Substitutions in an antibody Fv against Gyc89Da

The target was the soluble guanylate cyclase 89Da (Gyc89Da) of Drosophila melanogaster.

Target sequence: MYGMLYESVQHYVQEEYGVDIWRKVCHIIDCKHNSFKTHQIYPDKLMPDIAEALSACTGESFDFCMNFFGRCFVRFFSNFGYDKMIRSTGRYFCDFLQSIDNIHLIMRFTYPKMKSPSMQLTNMDDNGAVILYRSSRTGMSKYLIGQMTEVAREFYGLEIKAYVIESQNDISGGTAGPIKLTDGPLTVIVKYRLDFD

Starting Fv, numbered sequentially along each chain: VH: EVQLVESGGGLVQPGGSLRLSCAASGFTFSSYWMHWLRQVPGKGPVWVSRIYSDGTSKTYADSVRGRFTISRDNANNTLFLQMNSLRADDTALYFCARGYKGTWYFDYWGQGTPVTVSS VL: EIVLTQSPVTLSVSPGERVTLSCRASQSVDSYLAWYQQKLGQGPRLLIYKASTRATDIPARFSGSGSETEFTLTISSLQSEDFAVYYCQQYDYWPYTFGQGTKLEIK

Predicted structure:
């Protein structure tokens, strides 16, 4: 993952829990980075490692930490101009949902080694939507839910409930044992239901 | 100094049960992830189970899931492994181990307690 | 799961010699590899983690190197207390797996 994702985590962990908690997290995971470089690639495994260490330091669940990190990335968008890109996709949240794959293609101009998931809006009705997610990465369900929920709230004033309705080749709950968020031999396929309020 | 001392091993018939204990000292037990591993003589160790520092998350190897239960008592610095429906292939020397600063390698191990499952 | 293959299986050497032990992974484990020493009747002792970082209180004669699929443990000047079985362990992809061991014995 690009350092931009980890910069967002560091920034909001320090803001929410303080610098001393962040220092303890770095010590637990043996992280030698004083800061993350936006355009540098870091191991995918670092994200769940930080979540597990933060969980240990704060008593929050692993799933809560992963969801929080997804929300952190969305809040960090303004530092990179992505808030303007999201606003340009259209008036309604479903316009954003239909544009996610195009947004990832645009981002590859700046981040050419980015490994983005495929996210397809498959169903839409008056009460919500279904997203079909395809990725090489396992254990990202709570992180993605955090991202989608925060985009809806921050950019569209919409409260949503997002949850997994089907999954294939993914790890159960994102909390089962030590996790490596890496390319696997099998495509991870997850269906998300988004309920609009 | 960090010490881990396993106990509760013994001889048991297939289908039987045992409860292993691990007494910890020399560190803040409640701040660490704890593990059980087992080793057949002449082979490398095999990971069995993990428990988070506060006991809220437990993970098992596929070979023991549904039969073994890991638990901890942070007030008394003790780790447990409840082993049910024991099989001959559960025969091994059982170790408790500490996860180094919450990481995926094991920085301190006990001496082990033997478990033999035979008819 | 990831299989770790250690070579040689047994190595007979004299004190003072330089010893190199190998560990090969069936797929990439990046640098998430640890080395352990186990003496008869004892639990394993952590020597090296993250492929090349010595654990606390491990003598400088122990060093690790390698990445991805090929790793080595080197003992620069073998001491009498170094005769033991040595295991590598990957912690990159769950479940954690260990190699079958290399027995280091006195010649």
């Amino acid at each position: 993952m690009y350092g931009m994702l980890y910069e967002s985590v560091q920034h909001y962990v320090q803001e929410e829990y303080g610098v001393d908690i962040w220092r303890k997290v770095c010590h637990i995971i043996d992280c030698k980075h004083n800061s993350f470089k936006t355009h540098q690639i870091y191991p995918d495994k670092l994200m769940p490692d930080i979540a597990e260490a933060l969980s240990a330091c704060t008593g929050e669940s692993f799933d809560f930490c992963m969801n929080f990190f997804g929300r952190c990335f969305v809040r960090f968008f303004s530092n990179f101009g992505y808030d303007k890109m999201i606003r340009s996709t259209g008036r309604y949240f479903c316009d954003f949902l239909q544009s996610i794959d195009n947004i990832h293609l645009i981002m590859r101009f700046t981040y050419p080694k980015m490994k983005s998931p495929s996210m397809q809006l498959t169903n839409m009705d008056d009460n919500g939507a279904v997203i079909l997610y395809r990725s090489s990465r396992t254990g990202m369900s709570k992180y993605l839910i955090g991202q989608m929920t925060e985009v809806a709230r921050e950019f569209y004033g919409l409260e949503i409930k997002a949850y997994v309705i089907e999954s294939q080749n993914d790890i159960s709950g994102g909390t089962a044992g030590p996790i490596k968020l890496t390319d696997g031999p099998l495509t991870v396929i997850v269906k998300y239901r988004l309920d609009f309020d | 100094e960090v010490q881990l001392v396993e106990s509760g091993g013994g001889l048991v018939q297939p289908g039987g049960s045992l409860r292993l204990s691990c007494a910890a000292s020399g560190f803040t037990f409640s701040s660490y992830w704890m593990h059980w591993l087992r080793q057949v003589p002449g082979k490398g160790p095999v990971w069995v189970s993990r428990i988070y520092s506060d006991g809220t998350s437990k993970t098992y190897a596929d070979s023991v899931r549904g039969r073994f239960t890991i638990s901890r008592d942070n007030a008394n610095n003790t780790l447990f492994l409840q082993m049910n429906s024991l099989r001959a292939d559960d025969t091994a020397l059982y170790f408790c181990a500490r996860g180094y600063k919450g990481t995926w390698y094991f920085d301190y191990w006990g001496q082990g307690t033997p478990v033999t499952v035979s008819s | 799961e990831i299989v770790l293959t250690q070579s040689p299986v047994t190595l007979s050497v004299s004190p003072g010699e330089r010893v190199t032990l190998s560990c090969r992974a069936s797929q990439s484990v990046d640098s998430y590899l640890a080395w352990y020493q186990q003496k008869l009747g004892q639990g394993p002792r952590l020597l090296i983690y993250k492929a090349s970082t010595r654990a606390t209180d491990i003598p400088a004669r122990f060093s690790g190197s390698g990445s991805e699929t090929e790793f080595t443990l080197t003992i620069s000047s073998l001491q009498s207390e170094d005769f033991a079985v040595y295991y590598c362990q990957q912690y990159d992809y769950w479940p954690y797996t260990f190699g079958q061991g290399t027995k280091l014995e006195i010649k």

Every structure and outcome described here was computed by prediction, and none was measured.

Round 1 combined heavy-chain Y52R in CDR-H2 with light-chain Y96W in CDR-L3. Neither tyrosine had assignable contacts, because the starting Fv could not be placed reliably on the target. The model expected binding to stay just as poor. The placement remained uncertain, and the starting design was kept.

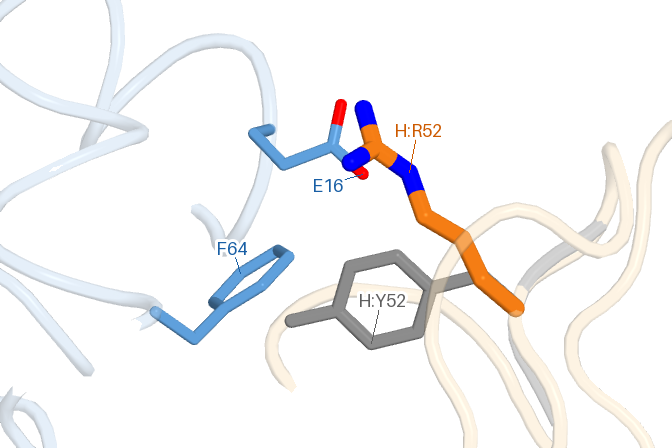
Heavy-chain Y52R is shown with target Glu16 and Phe64, the old binder overlaid on the new pose, with the old side chain gray, the new one orange and target residues blue. These views use one predicted model apiece and draw its polar contacts as dashes; the text counts only contacts that most of the models share.

Round 2 made heavy-chain S31K in CDR-H1 and G99V and T103S in CDR-H3, all at positions without known partners. The variant was predicted to bind as poorly as before and showed no dependable contacts. It nevertheless became the best design so far, and its substitutions were carried forward.

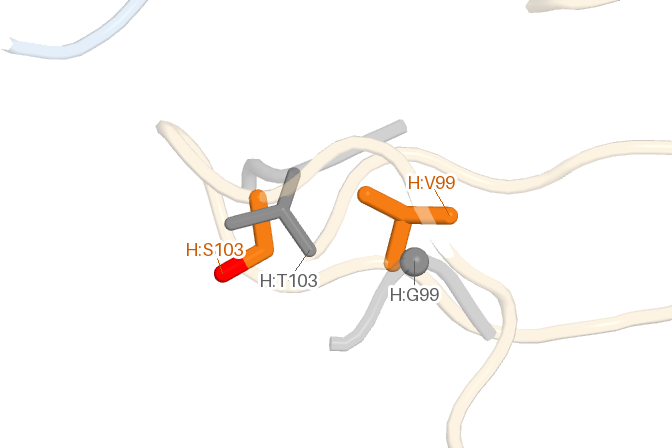
Heavy-chain T103S and G99V are shown with the old binder overlaid on the new pose and no target residue near enough to draw.

Round 3 tried heavy-chain W33Y, shrinking a CDR-H1 aromatic whose contacts were undefined. The modelled interface was plausibly as weak as before. The Fv still had no settled position, and Trp33 stayed.

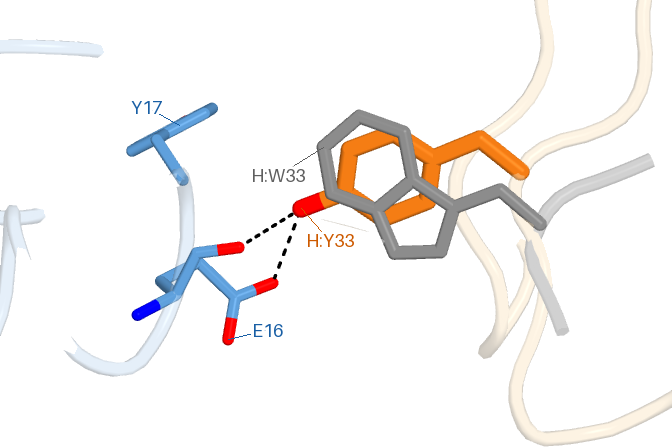
Heavy-chain W33Y is shown with target Glu16 and Tyr17.

Round 4 paired heavy-chain T59N in CDR-H2 with light-chain Q89L in CDR-L3, again with no established contacts to lose. Binding was expected to remain equally poor. No clear binding mode emerged, and both were dropped.

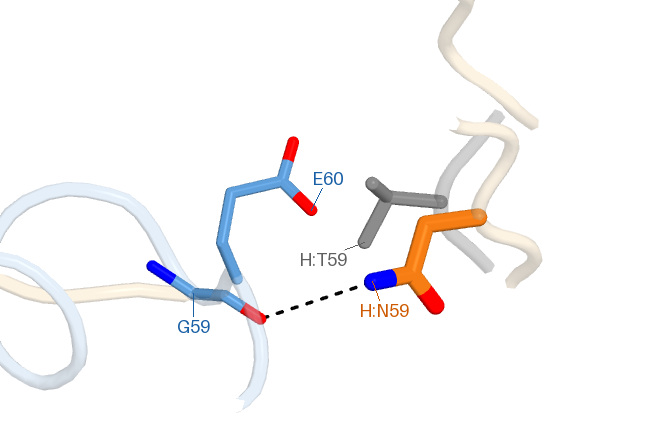
Heavy-chain T59N is shown with target Gly59 and Glu60.

Round 5 changed three charged residues with unknown partners, through heavy-chain D54E and K58T in CDR-H2 and light-chain K50G in CDR-L2. The variant was predicted to bind just as poorly. Removing two positive charges left the docking unresolved, and nothing was kept.

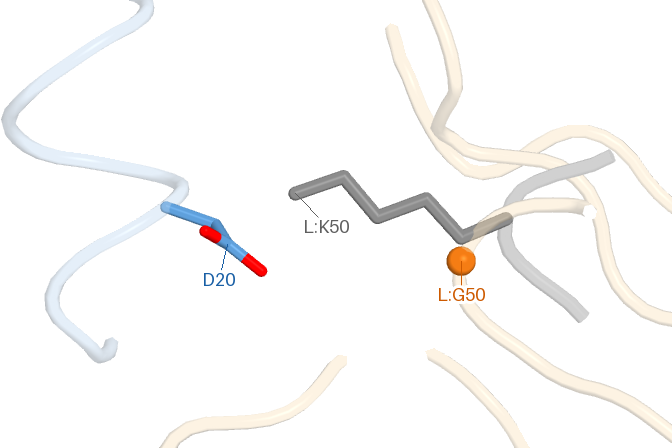
Light-chain K50G is shown with target Asp20.

Round 6 brought together heavy-chain T59N and light-chain K50G, at positions whose contacts were still undefined. The computed interface was plausibly as weak as before. It gave no trustworthy geometry, and the pair was set aside.

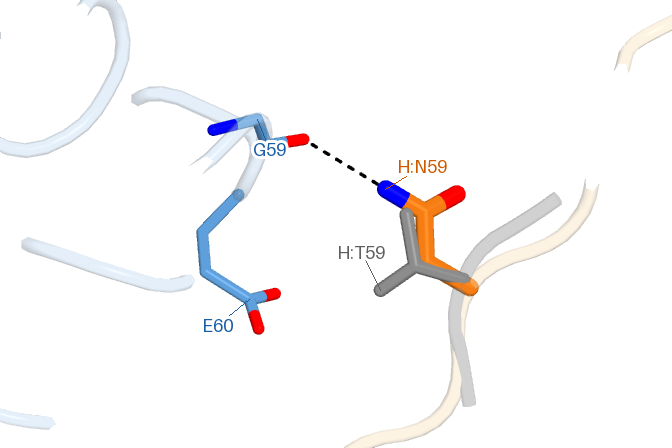
Heavy-chain T59N appears beside target Gly59 and Glu60.

Round 7 tested heavy-chain T56K, replacing a CDR-H2 threonine with no identified partner. The model expected binding to hold about level. The added charge did not settle the Fv on the target, and the round 2 design remained the best so far.

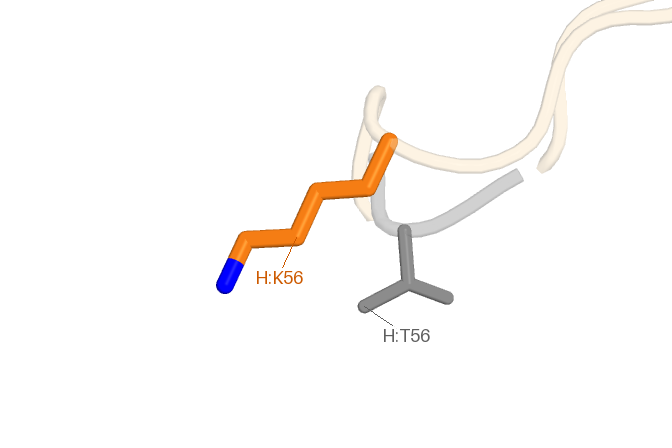
Heavy-chain T56K is shown with no target residue near enough to draw.

Round 8 made heavy-chain S53P and S57R, replacing two CDR-H2 serines that had no assignable contacts. The variant was predicted to bind far better, and the Fv now took a well-defined position. Heavy-chain Arg57 formed a salt bridge with target Glu60 and lay against target Phe64, while Pro53 made no consistent contact. Arginine suits an acid beside an aromatic ring, since it offers both a positive charge and a long side chain with a flat end. That made it the likelier contributor, although the substitutions were not tested separately. Both were carried forward.

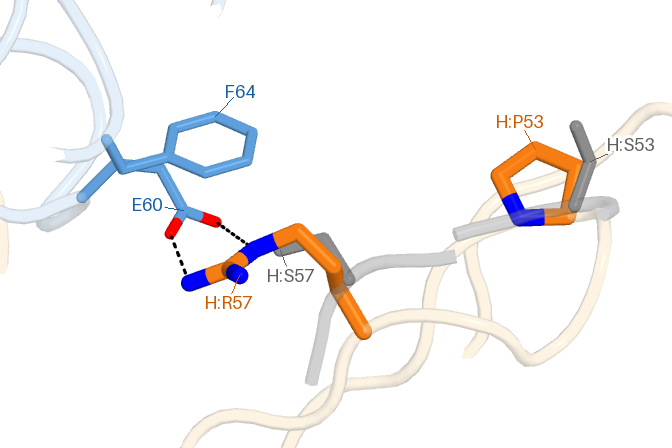
Heavy-chain S57R and S53P are shown with target Glu60 and Phe64.

Round 9 tried light-chain Y93F in CDR-L3, where the tyrosine rested against target Ile28 and Ala56. The modelled interface was plausibly as stable as before. Phenylalanine kept both contacts, suggesting that this nonpolar patch had little use for the hydroxyl. Elsewhere, heavy-chain Tyr52 met target Glu16, and heavy-chain Gly102 made a backbone-to-backbone hydrogen bond with target Asp20, without evident benefit. The substitution was not kept.

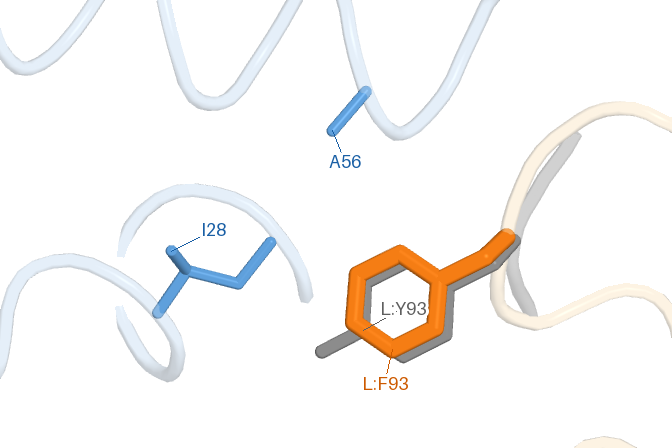
Light-chain Y93F is shown with target Ile28 and Ala56.

Round 10 made heavy-chain W104Y in CDR-H3. The tryptophan had hydrogen-bonded to the backbone of target Tyr17 and nestled against Tyr17 and Ile21. The model expected binding to fall, and it could no longer place the Fv reliably. An indole combines a broad nonpolar face with an NH donor, and tyrosine probably could not reproduce both in the same geometry. Trp104 was retained.

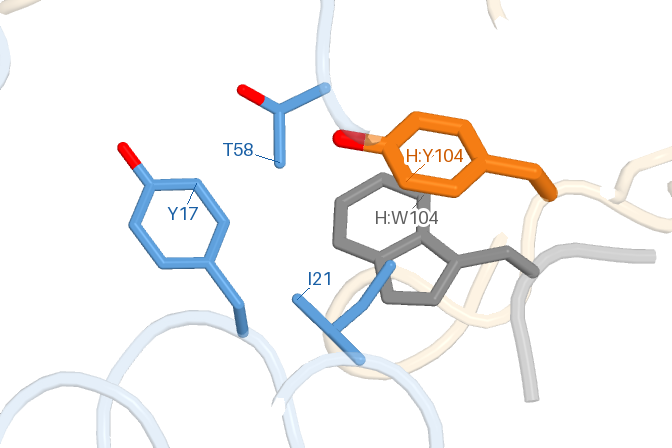
Heavy-chain W104Y is shown with target Tyr17, Ile21 and Thr58.

Round 11 combined heavy-chain P53S, T56K and T59N in CDR-H2. Pro53 and Thr56 had no persistent contacts, and Thr59 only grazed target Glu60. The variant was predicted to bind better and became the best design so far. Heavy-chain Asn59 now hydrogen-bonded to Glu60, while Ser53 and Lys56 found no regular partner and heavy-chain Tyr52 stopped packing against Glu60. The longer reach of the amide may have helped, but its share was not isolated. T59N had brought no gain in rounds 4 and 6, perhaps because it needed a loop already docked beside Glu60. The return to serine also showed that Pro53 was dispensable in this background.

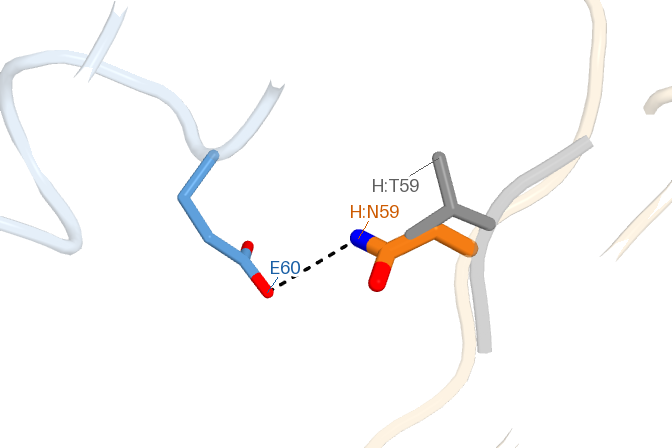
Heavy-chain T59N is shown with target Glu60.

Round 12 made heavy-chain Y52L and R57W together with light-chain Y91E, W94Y and Y96Q. In CDR-H2, Tyr52 had hydrogen-bonded to target Tyr17 and Glu60 and leaned on Tyr17, while Arg57 engaged target Glu60 and Phe64. In CDR-L3, the backbone of Tyr91 bonded to target Lys24, and Tyr96 bonded to the backbone of target Cys57. Light-chain Trp94 covered target Thr58 and Gly59 and shared a backbone hydrogen bond with target Ala56. The predicted interface was far less stable, with no reliable placement. Losing a salt bridge and several aromatic side chains at once was a plausible cause, though no single substitution could be blamed. All were discarded.

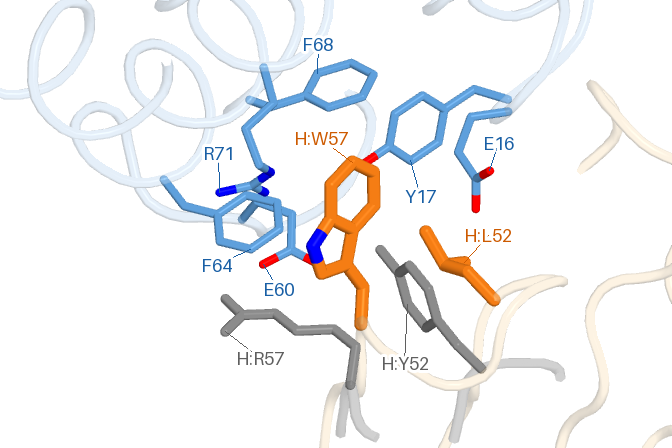
Heavy-chain R57W and Y52L are shown with target Glu16, Tyr17, Glu60, Phe64, Phe68 and Arg71.

Round 13 combined heavy-chain N59E with light-chain Y32N and Y91D. Asn59 had bonded to target Glu60, Tyr32 in CDR-L1 lay against target Asp20 and Lys24, and the Tyr91 backbone bonded to Lys24. The model expected binding to fall sharply, and the docking again became uncertain. The new acids may have been repelled by target Glu60 and Asp20, and asparagine offered less packing surface than tyrosine. These effects could not be separated, and none of the substitutions was kept.

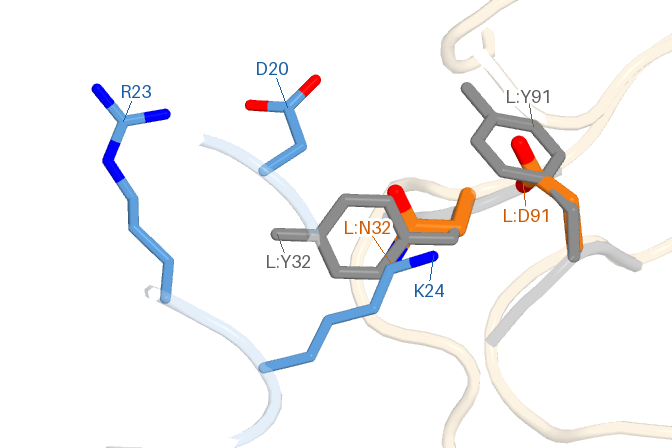
Light-chain Y32N and Y91D are shown with target Asp20, Arg23 and Lys24.

Round 14 made heavy-chain K58I in CDR-H2 and V99T and S103H in CDR-H3, plus light-chain Q89L and Y93F in CDR-L3. Of the old residues, only Tyr93 consistently touched the target, at Ile28. The variant was predicted to bind slightly better, and all five were carried forward. Light-chain Phe93 kept that contact and the others gained none, so the contacts did not explain the small improvement.

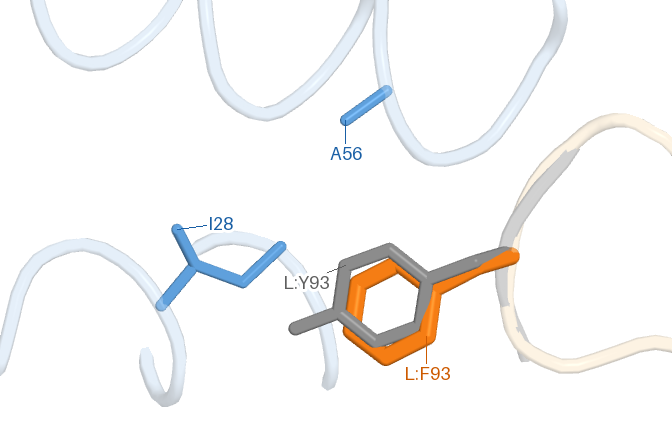
Light-chain Y93F is shown with target Ile28 and Ala56.

Round 15 tested heavy-chain I58T, at a position with no lasting target contact. The computed interface was plausibly as stable as before. Threonine found no partner either, which suggested a tolerant position. Elsewhere, light-chain Lys50 came close to the similarly charged target Arg23. Heavy-chain Ile58 stayed.

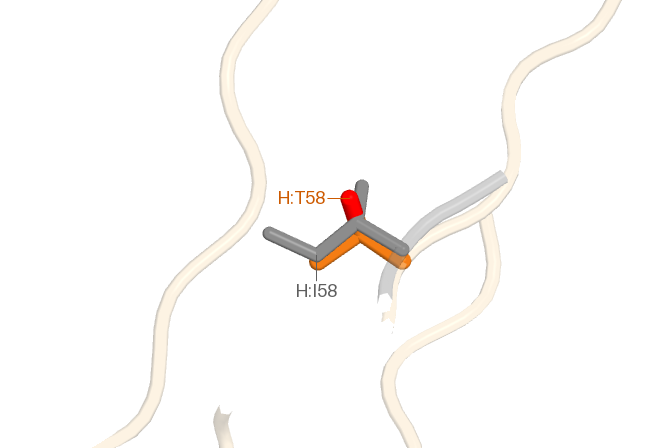
Heavy-chain I58T is shown with no target residue near enough to draw.

Round 16 paired heavy-chain W104V with light-chain Y91W. Trp104 had lain against target Tyr17, Ile21 and Thr58 and bonded to the Tyr17 backbone, while Tyr91 bonded through its own backbone to target Lys24. The model expected binding to fall. Heavy-chain Val104 had no stable contact, whereas light-chain Trp91 kept the backbone bond and reached target Asp20, which light-chain Tyr32 no longer touched. Heavy-chain Trp33 and Gly102 gained contacts with target Glu16, and heavy-chain Tyr52 gained a hydrogen bond to target Tyr17. These apparently did not make up for the missing indole at position 104, a reading consistent with round 10, although Y91W was not tested alone. Both were dropped.

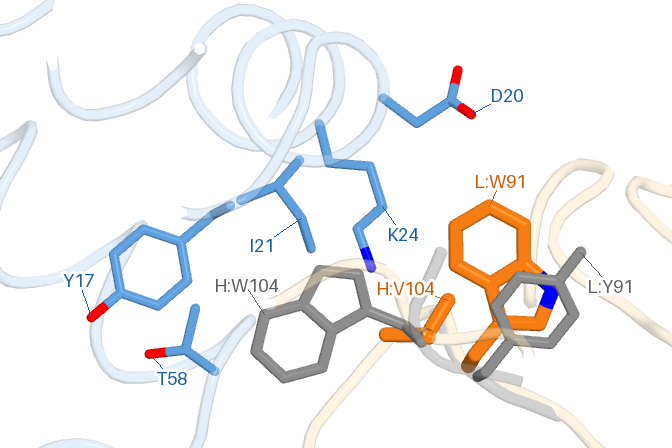
Heavy-chain W104V and light-chain Y91W are shown with target Tyr17, Asp20, Ile21, Lys24 and Thr58.

Round 17 tried light-chain Y32W in CDR-L1, where the tyrosine rested on target Asp20 and Lys24. The variant was predicted to bind better and was kept. Tryptophan touched the same residues, which lie one helical turn apart, and its larger ring probably covered them more fully. The gain came even though light-chain Lys50 again approached target Arg23.

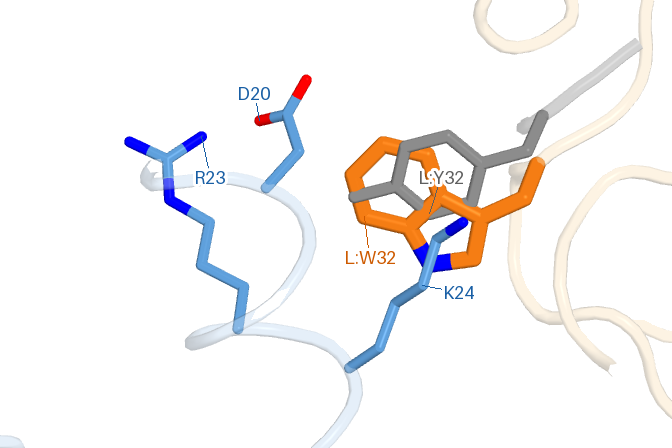
Light-chain Y32W is shown with target Asp20, Arg23 and Lys24.

The round 17 design was the best overall, with a confidently modelled interface and far better predicted binding than the start. It carried heavy-chain S31K, T56K, S57R, K58I, T59N, G99T and T103H, and light-chain Y32W, Q89L and Y93F.

Final Fv: VH: EVQLVESGGGLVQPGGSLRLSCAASGFTFSKYWMHWLRQVPGKGPVWVSRIYSDGKRINYADSVRGRFTISRDNANNTLFLQMNSLRADDTALYFCARTYKGHWYFDYWGQGTPVTVSS VL: EIVLTQSPVTLSVSPGERVTLSCRASQSVDSWLAWYQQKLGQGPRLLIYKASTRATDIPARFSGSGSETEFTLTISSLQSEDFAVYYCLQYDFWPYTFGQGTKLEIK

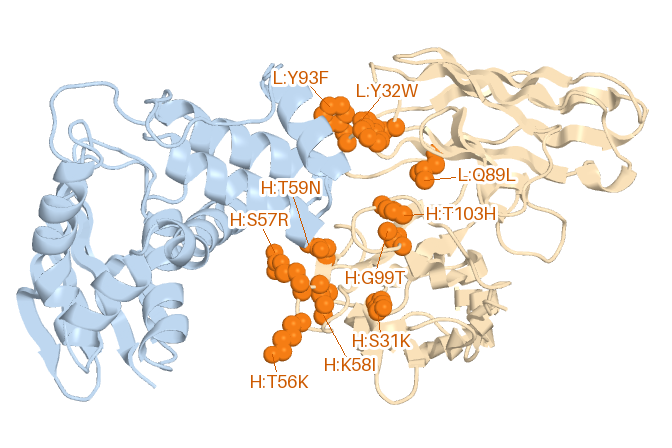
The whole final complex is shown with the target pale blue, the binder pale orange and the side chains that differ from the start as orange spheres.

Against this target, the predictions favored positive charges and hydrogen-bond donors around target Glu60. Heavy-chain Arg50 and Arg57 supplied salt bridges, heavy-chain Tyr52 and Asn59 supplied hydrogen bonds, and Arg57 also lay against target Phe64. They favored large aromatics along the target's helical surface, with heavy-chain Trp104 on target Tyr17, Ile21 and Thr58, and light-chain Trp32 across target Asp20 and Lys24. At light-chain position 93, either tyrosine or phenylalanine served against target Ile28.

Light-chain Tyr91, Trp94 and Tyr96 added hydrogen bonds to target Lys24, Ala56 and Cys57, respectively. Heavy-chain Trp33 and Lys101 touched target Tyr17 and Glu16, and light-chain Lys50 paired with target Asp20, although the separate worth of these supporting contacts was not established. The predictions argued against smaller side chains at heavy-chain position 104. With less certainty, because the substitutions came in groups, they also argued against placing acids near target Glu60 or Asp20, giving up heavy-chain Arg57, or stripping aromatic rings from the contacting loops.